The target is a YdhG-like domain-containing protein from Nocardioides, possibly a single domain of it: MTEVEAYLETLAQADADIIRGYYTRALELVPEAIPARKYGMAALAYRDRGLVAIVVRAHGFSLCPFGSAPIERAAWLLGGLPTSSGAVRFTADRLIPPAAFDQMVLDSREGIDARLTRS

The starting binder is a nanobody (VHH): QLQLVESGGGLVQAGGSMRLSCAASGFTGFGVTGWHRQAPGKQRELVAKIFDSFTYYDDSVKGRFTISRDNTKNTVYLQMNSLKVEDTAVYYCAARVFTGGSSYRYWGQGTQVTVSS

This is the structural model for those sequences.
Amino acid sequence: MTEVEAYLETLAQADADIIRGYYTRALELVPEAIPARKYGMAALAYRDRGLVAIVVRAHGFSLCPFGSAPIERAAWLLGGLPTSSGAVRFTADRLIPPAAFDQMVLDSREGIDARLTRS
Amino acid sequence: QLQLVESGGGLVQAGGSMRLSCAASGFTGFGVTGWHRQAPGKQRELVAKIFDSFTYYDDSVKGRFTISRDNTKNTVYLQMNSLKVEDTAVYYCAARVFTGGSSYRYWGQGTQVTVSS
């Protein structure tokens, strides 16, 4: 059992299903992604760096793309969902729009690739 | 000693079906497992991947190939239906195992799949 499935098994079925849907999409976008634990969160990792993590909070969910730039670039697509440094908050009634999610995952991957090519 | 051994390859006519198996020995369990293939003159490419409840398929095989896993036998399968000549390749099993905060990738020796028209 990976870190991702271990976390999902602690959740209500409806919440786990939402997260599974997003991780399934992330794997389609980044086939090399693997399950991991990053900063205490179950996450998908790419090249040993956090790609995306989604966790349940007291009042919904938090998505972490492991960088502020993916969030800042996607802000126009987020439809006013609350953000902080490093996270987007959403609920079952107000999901992250598909285009915003895709962009944040791809930008997270691009940021990892850029950092790993610097000397 | 940790080993991945593929079986089930061979010659099949286009439109046919074939099932590949990957038996793991010396492993205490699977983390991430998958199938890759390498056609002559091409780079090895990911075909399908499975971990826990998650599966991934390359677009070229979606709807035709099914990956599955039997954790009690430490065996991963690839069911290949509606085979095409372009599916001809050496198919490799791969496994990533997580140990003590690290991960290690292992490859099998490969099994030849040849699809004739």

Numbering is sequential along each chain and follows no antibody scheme. The site combines the target's helical residues Val4, Glu5, Leu8, Arg20, Tyr23, Leu27 and Glu28, loop residues Thr2, Pro31 and Ala33, and strand residues Ile34 and Pro35. The binder's CDR2 covers the helices and loops, its Phe51 resting on target Thr2, Leu27 and Pro35, while CDR1 and CDR3 meet the strand. All structures and effects on binding are computational predictions rather than measurements. Changes always refer to the binder, and the starting design is the initial running best.

Trial 1 tests Lys49Met/Ser53Thr/Tyr56Met in CDR2. Lys49 hydrogen-bonds to the target backbone at Pro31 and Ala33, Ser53 bonds to target Glu5 and Arg20, and Tyr56 lies against target Glu28 and Pro31. The set appears strongly detrimental to predicted binding, and no reliable binding mode emerges. Methionine cannot supply lysine's hydrogen bonds, which may contribute.

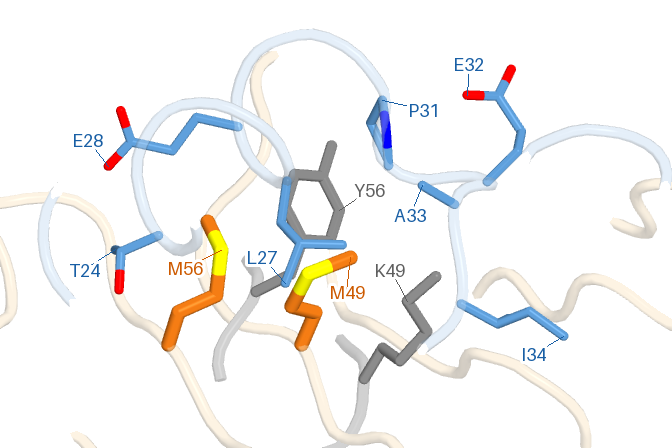
Lys49Met and Tyr56Met near target Glu28, Pro31 and Ala33, with old side chains gray, new ones orange and target residues blue. In every panel, a dashed line is a polar contact in that particular model; the discussion ignores those that don't recur across predictions.

Trial 2, Gly31His/Tyr56Glu, replaces a CDR1 glycine grazing target Thr2 and the tyrosine covering target Glu28 and Pro31. Predicted recognition is far poorer, with uncertain placement. The new glutamate may be repelled by target Glu28.

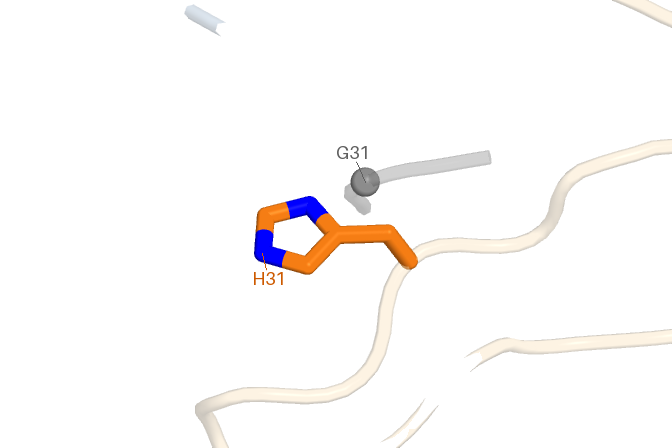
Gly31His overlaid on the earlier pose, with no target residue close enough to draw.

Trial 3, Lys49Pro/Ser53Glu/Tyr56Val, revisits the hydrogen-bonding lysine and serine and the packing tyrosine. Against the running best, the computed result is far worse, with no dependable pose. Proline may distort the binder backbone, and glutamate could repel target Glu5.

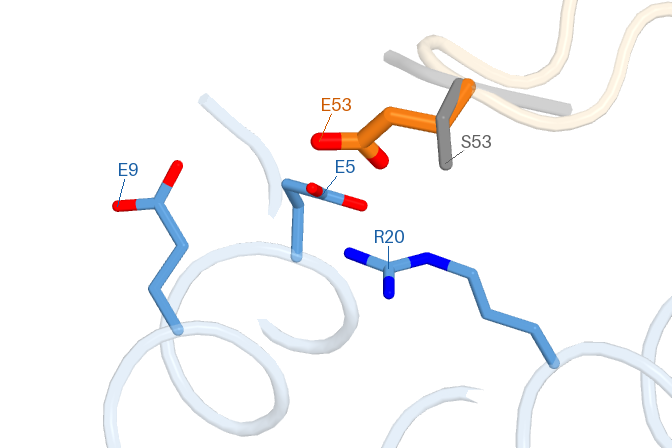
Ser53Glu overlaid on the earlier pose, near target Glu5, Glu9 and Arg20.

Trial 4 makes Phe98Ile/Ser102Gly in CDR3, where Phe98 rests on target Ile34 and Pro35 and Ser102 has no persistent contact. The variant is predicted to outperform the running best, and both changes are carried forward. Ile98 retains target Pro35, and Gly102 brushes target Asp48. Binder Lys62 gains a salt bridge to target Glu28, although binder Asp59 also approaches that acid. Smaller CDR3 residues may let the binder settle differently, but neither change is isolated.

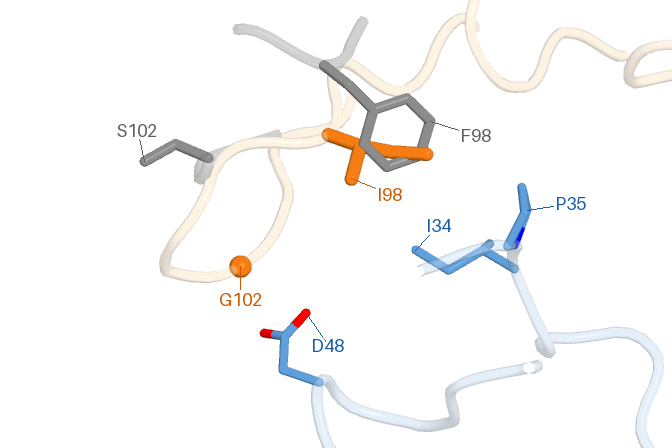
Phe98Ile/Ser102Gly with target Ile34, Pro35 and Asp48.

Trial 5, Ser53Ile/Phe54Tyr, alters the serine bonded to target Glu5 and Arg20 and the ring nestled among target Val4, Leu8, Arg20, Tyr23 and Leu27. The pair appears highly detrimental to modelled binding and leaves the pose unresolved. Isoleucine lacks serine's hydroxyl, while tyrosine adds one to a largely nonpolar patch; either could be costly.

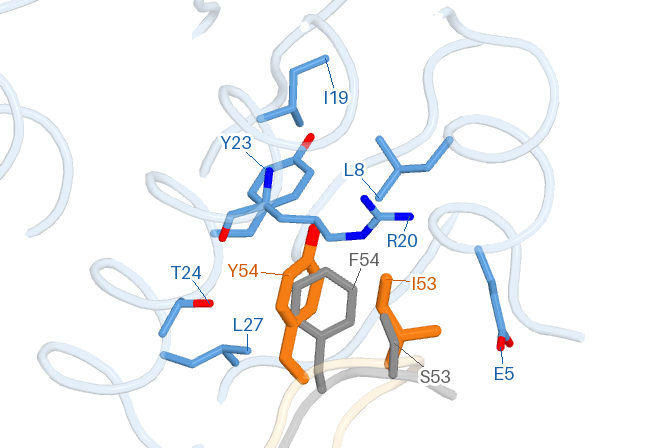
Ser53Ile/Phe54Tyr with target Glu5, Leu8, Arg20, Tyr23 and Leu27.

Trial 6 introduces Asp52Thr/Ile98Arg. Asp52 hydrogen-bonds to the backbone and side chain of target Thr2 and contacts target Met1 and Glu5; Ile98 meets target Pro35. Expected recognition is much poorer, with no trustworthy contacts. Losing the carboxylate as an acceptor, or placing charge against the nonpolar strand, may outweigh any relief of repulsion from target Glu5.

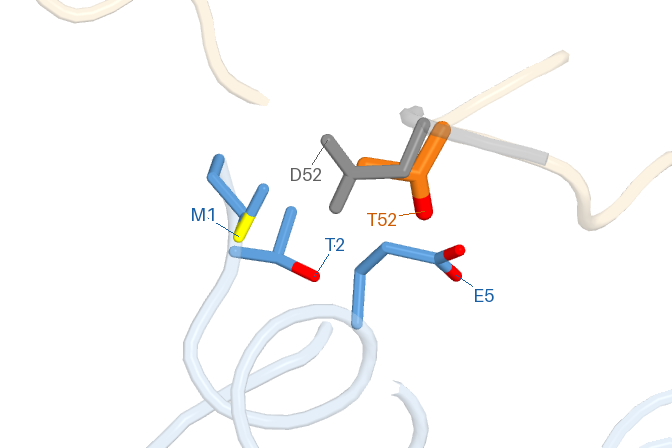
Asp52Thr with target Met1, Thr2 and Glu5.

Trial 7, Asp52Glu/Phe54Leu/Gly102Ser, changes the partner of target Thr2, the ring on the helices and the glycine brushing target Asp48. The prediction falls far below the running best, without a settled pose. Glutamate preserves charge but may overreach, and leucine may underfill the helical patch.

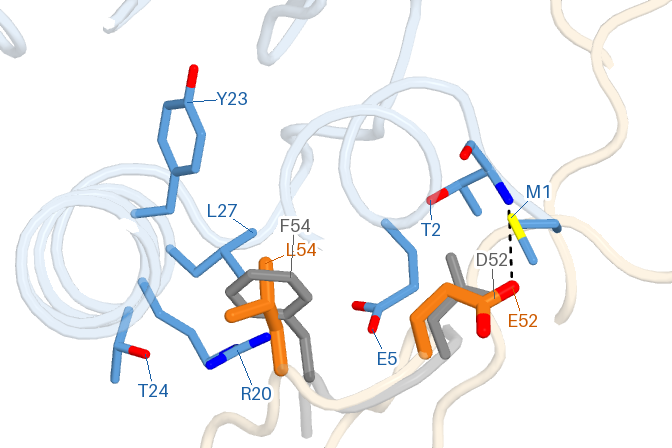
Asp52Glu and Phe54Leu with target Thr2, Glu5, Tyr23 and Leu27.

Trial 8 tests Arg96Tyr/Ile98Trp/Gly102Ser, at positions touching target Ile34, Pro35 and, lightly, Asp48, respectively. The variant is computed to underperform the running best. Tyr96 and Trp98 both lean on target Ile34, and binder Ser103 gains a hydrogen bond to target Asp48, but binder Lys62 and Asp59 no longer engage target Glu28. The bulky tryptophan may shift the binder at the expense of the salt bridge.

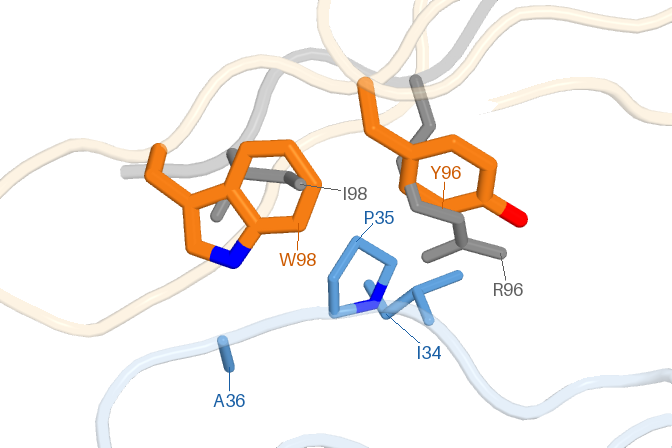
Arg96Tyr and Ile98Trp with target Ile34, Pro35 and Ala36.

Trial 9, Arg96Tyr/Gly101Asp, replaces the arginine on target Ile34 and a glycine without lasting contact. The pair appears beneficial to predicted binding and is retained. Tyr96 covers target Ile34, while Asp101 finds no steady partner. Binder Ser103 hydrogen-bonds to target Asp48, and framework Leu46 meets target Pro31. An aromatic ring plausibly suits the nonpolar isoleucine, which would implicate Trp98 or Ser102 in trial 8, although Asp101 may also contribute here.

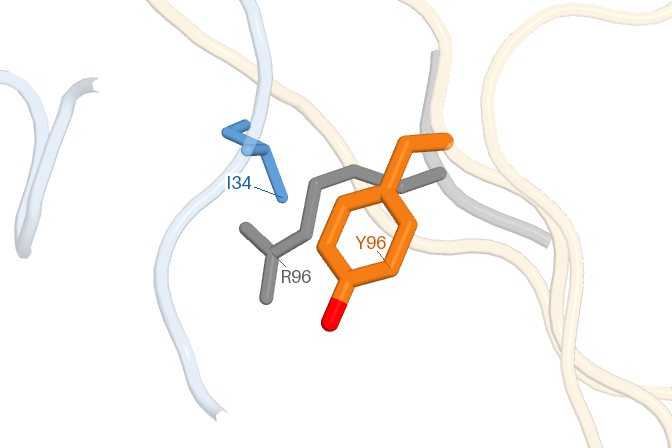
Arg96Tyr with target Ile34.

Trial 10, Phe54Met/Thr99Ser, exchanges the ring on the target helices and a threonine with no stable contact. Modelled recognition is far poorer, and the orientation is uncertain. Flexible methionine may be an inadequate substitute for a broad, rigid ring.

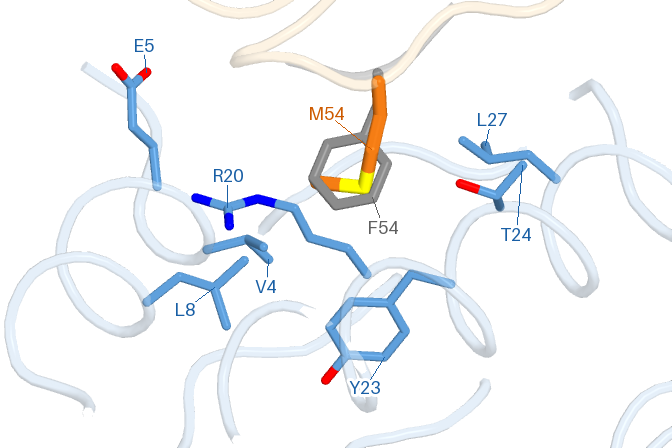
Phe54Met with target Val4, Leu8, Arg20, Tyr23 and Leu27.

Trial 11, Asp52Gly/Tyr56His, alters the aspartate bonded to target Thr2 and the ring over target Glu28 and Pro31. Relative to the running best, predicted binding is much worse, with no reliable placement. Glycine offers no side-chain acceptor, and the smaller, more polar histidine may pack less well.

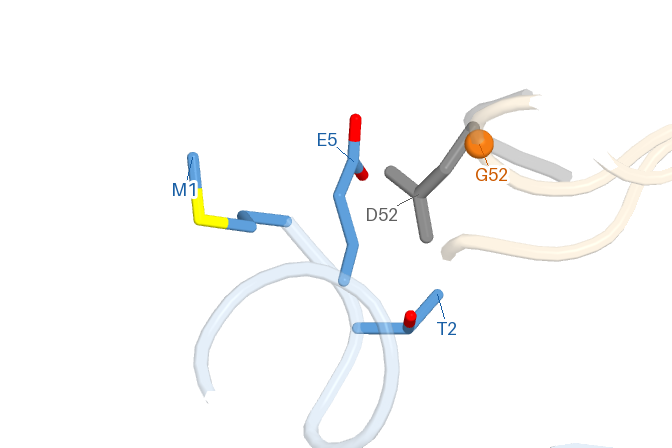
Asp52Gly with target Met1, Thr2 and Glu5.

Trial 12, Lys49Leu/Asp52Arg/Tyr96Thr, replaces both residues bonded to the target backbone and the ring on target Ile34. The set is expected to trail the running best by a wide margin, and its pose is undefined. Neither leucine nor arginine is likely to reproduce the original hydrogen bonds.

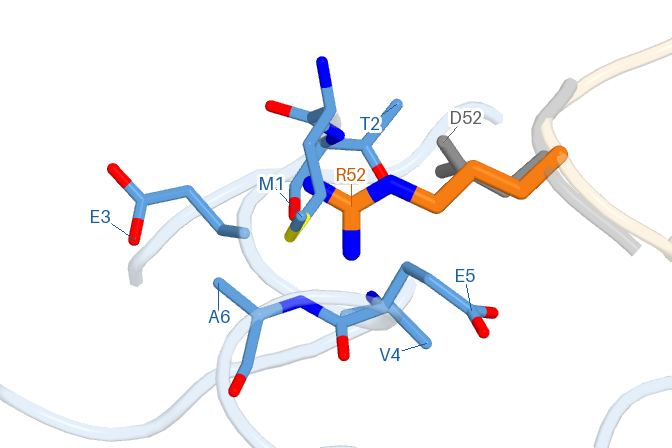
Asp52Arg overlaid on the earlier pose, near target Met1, Thr2, Glu3 and Glu5.

Trial 13, Lys49Leu/Asp52His/Tyr56Met, changes the same backbone-binding pair and the tyrosine on target Glu28 and Pro31. It appears severely detrimental to computed binding, yielding no credible arrangement. Polar anchoring and aromatic packing are probably weakened together.

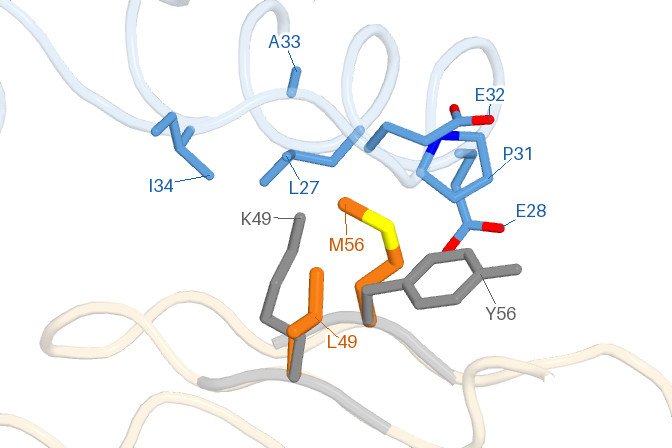
Lys49Leu and Tyr56Met overlaid on the earlier pose, near target Glu28, Pro31 and Ala33.

Trial 14, Phe54Leu/Tyr56Phe, alters the rings on the target's helical patch and on its Glu28 and Pro31. Predicted recognition is far poorer, with placement unresolved. Although both changes are conservative, the shape of Phe54, the hydroxyl of Tyr56 or both seem to matter.

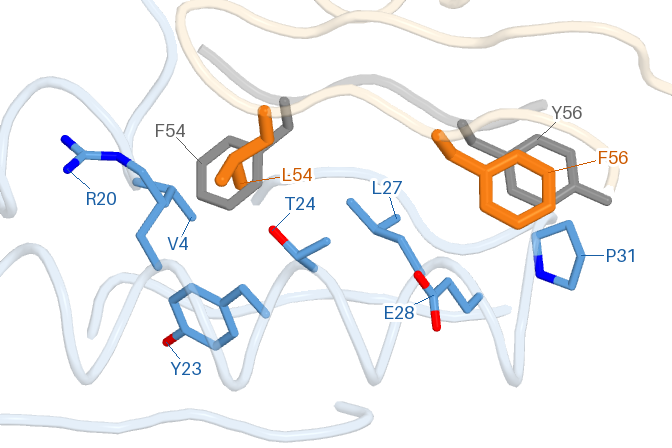
Phe54Leu/Tyr56Phe with target Tyr23, Leu27, Glu28 and Pro31.

Trial 15, Ser53Tyr/Tyr96Lys, replaces the serine bonded to target Glu5 and Arg20 and the ring on target Ile34. The modelled result is far worse than the running best, and contacts cannot be assigned. Tyrosine may crowd the serine's site, while lysine gives up aromatic packing.

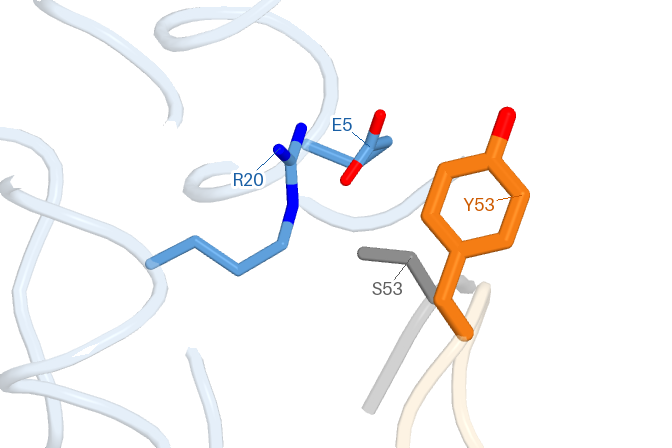
Ser53Tyr with target Glu5 and Arg20.

Trial 16, Lys49Arg/Asp52Gln, changes the donor to target Pro31 and Ala33 and the acceptor for target Thr2. It is predicted to underperform the running best greatly, with no secure pose. Both replacements can form hydrogen bonds, suggesting that exact geometry or the aspartate's charge matters.

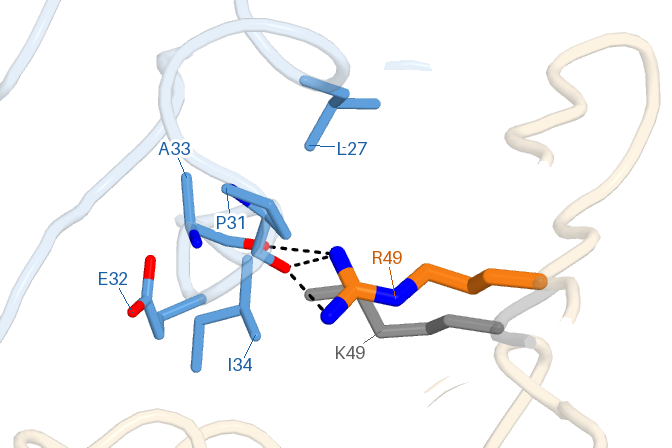
Lys49Arg with target Pro31, Glu32 and Ala33.

Trial 17 tests Gly29Ser/Gly31Asp/Tyr104Arg. Gly31 grazes target Thr2, and the other two residues lack consistent contacts. The set appears beneficial to predicted binding and is carried forward. Asp31 lies against target Met1 and hydrogen-bonds to its backbone, while Ser29 and Arg104 stay unengaged and binder Ser53 loses its bond to target Glu5. The added hold on the target's N-terminus is a plausible cause, though it is not tested alone.

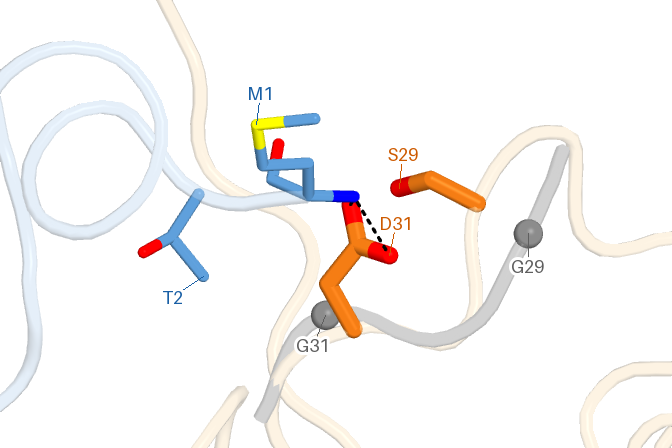
Gly29Ser and Gly31Asp with target Met1 and Thr2.

Trial 18, Ser53Gly/Ile98Thr, changes the serine still bonded to target Arg20 and the isoleucine now skimming target Ile34 and Pro35. Computed recognition is far poorer. Thr98 keeps the light contacts, whereas Gly53 holds no steady ones. The lost hydrogen bond or a looser CDR2 may be responsible, though an effect of Thr98 cannot be excluded.

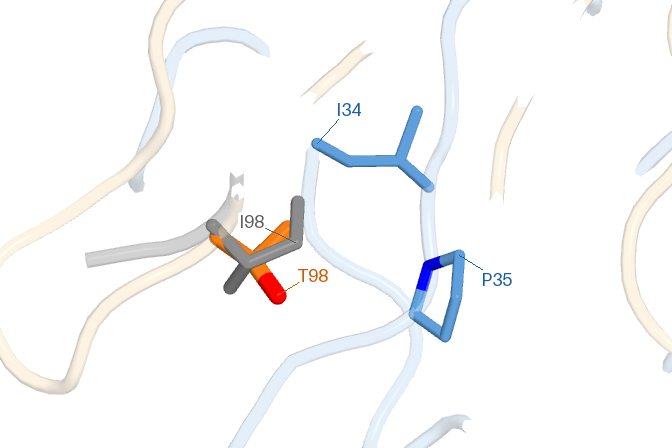
Ile98Thr with target Ile34 and Pro35.

The overall best is the trial 17 design, carrying Gly29Ser/Gly31Asp/Arg96Tyr/Phe98Ile/Gly101Asp/Ser102Gly/Tyr104Arg. Its interface is confidently modelled, and its predicted binding is far better than that of the start: QLQLVESGGGLVQAGGSMRLSCAASGFTSFDVTGWHRQAPGKQRELVAKIFDSFTYYDDSVKGRFTISRDNTKNTVYLQMNSLKVEDTAVYYCAAYVITGDGSRRYWGQGTQVTVSS

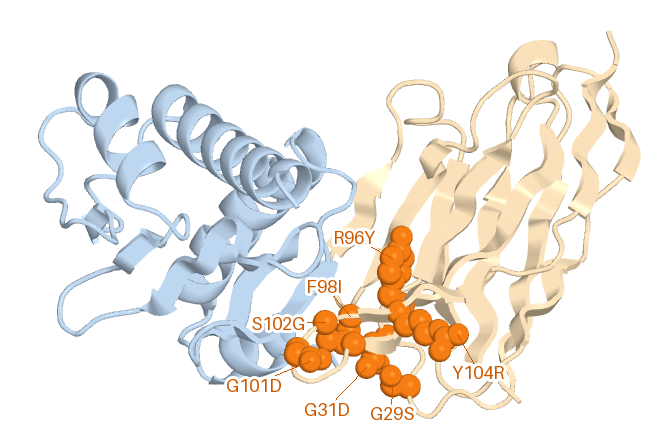
The final complex, with the target pale blue, the binder pale orange and side chains differing from the start as orange spheres.

The predictions favor an intact CDR2: Lys49 donating hydrogen bonds to the target backbone at Pro31 and Ala33, Asp52 accepting them from target Thr2, and small, polar Ser53 meeting target Arg20. Aromatic residues supply the packing, with Phe54 on the helical patch, Tyr56 over target Glu28 and Pro31, and the untested Phe51 reaching target Leu27 and Pro35. Every variant altering CDR2 fares far worse, although combined changes obscure individual contributions.

Around this core, the predictions favor designs with Asp31 beside target Met1, aromatic Tyr96 on target Ile34, moderately sized, nonpolar Ile98 near target Pro35, and Ser103 bonding to target Asp48. They disfavor combinations that place tryptophan, arginine or threonine at binder position 98, resize the hydrogen-bonding side chains of CDR2, or replace Phe54 or Tyr56, even with chemically similar residues.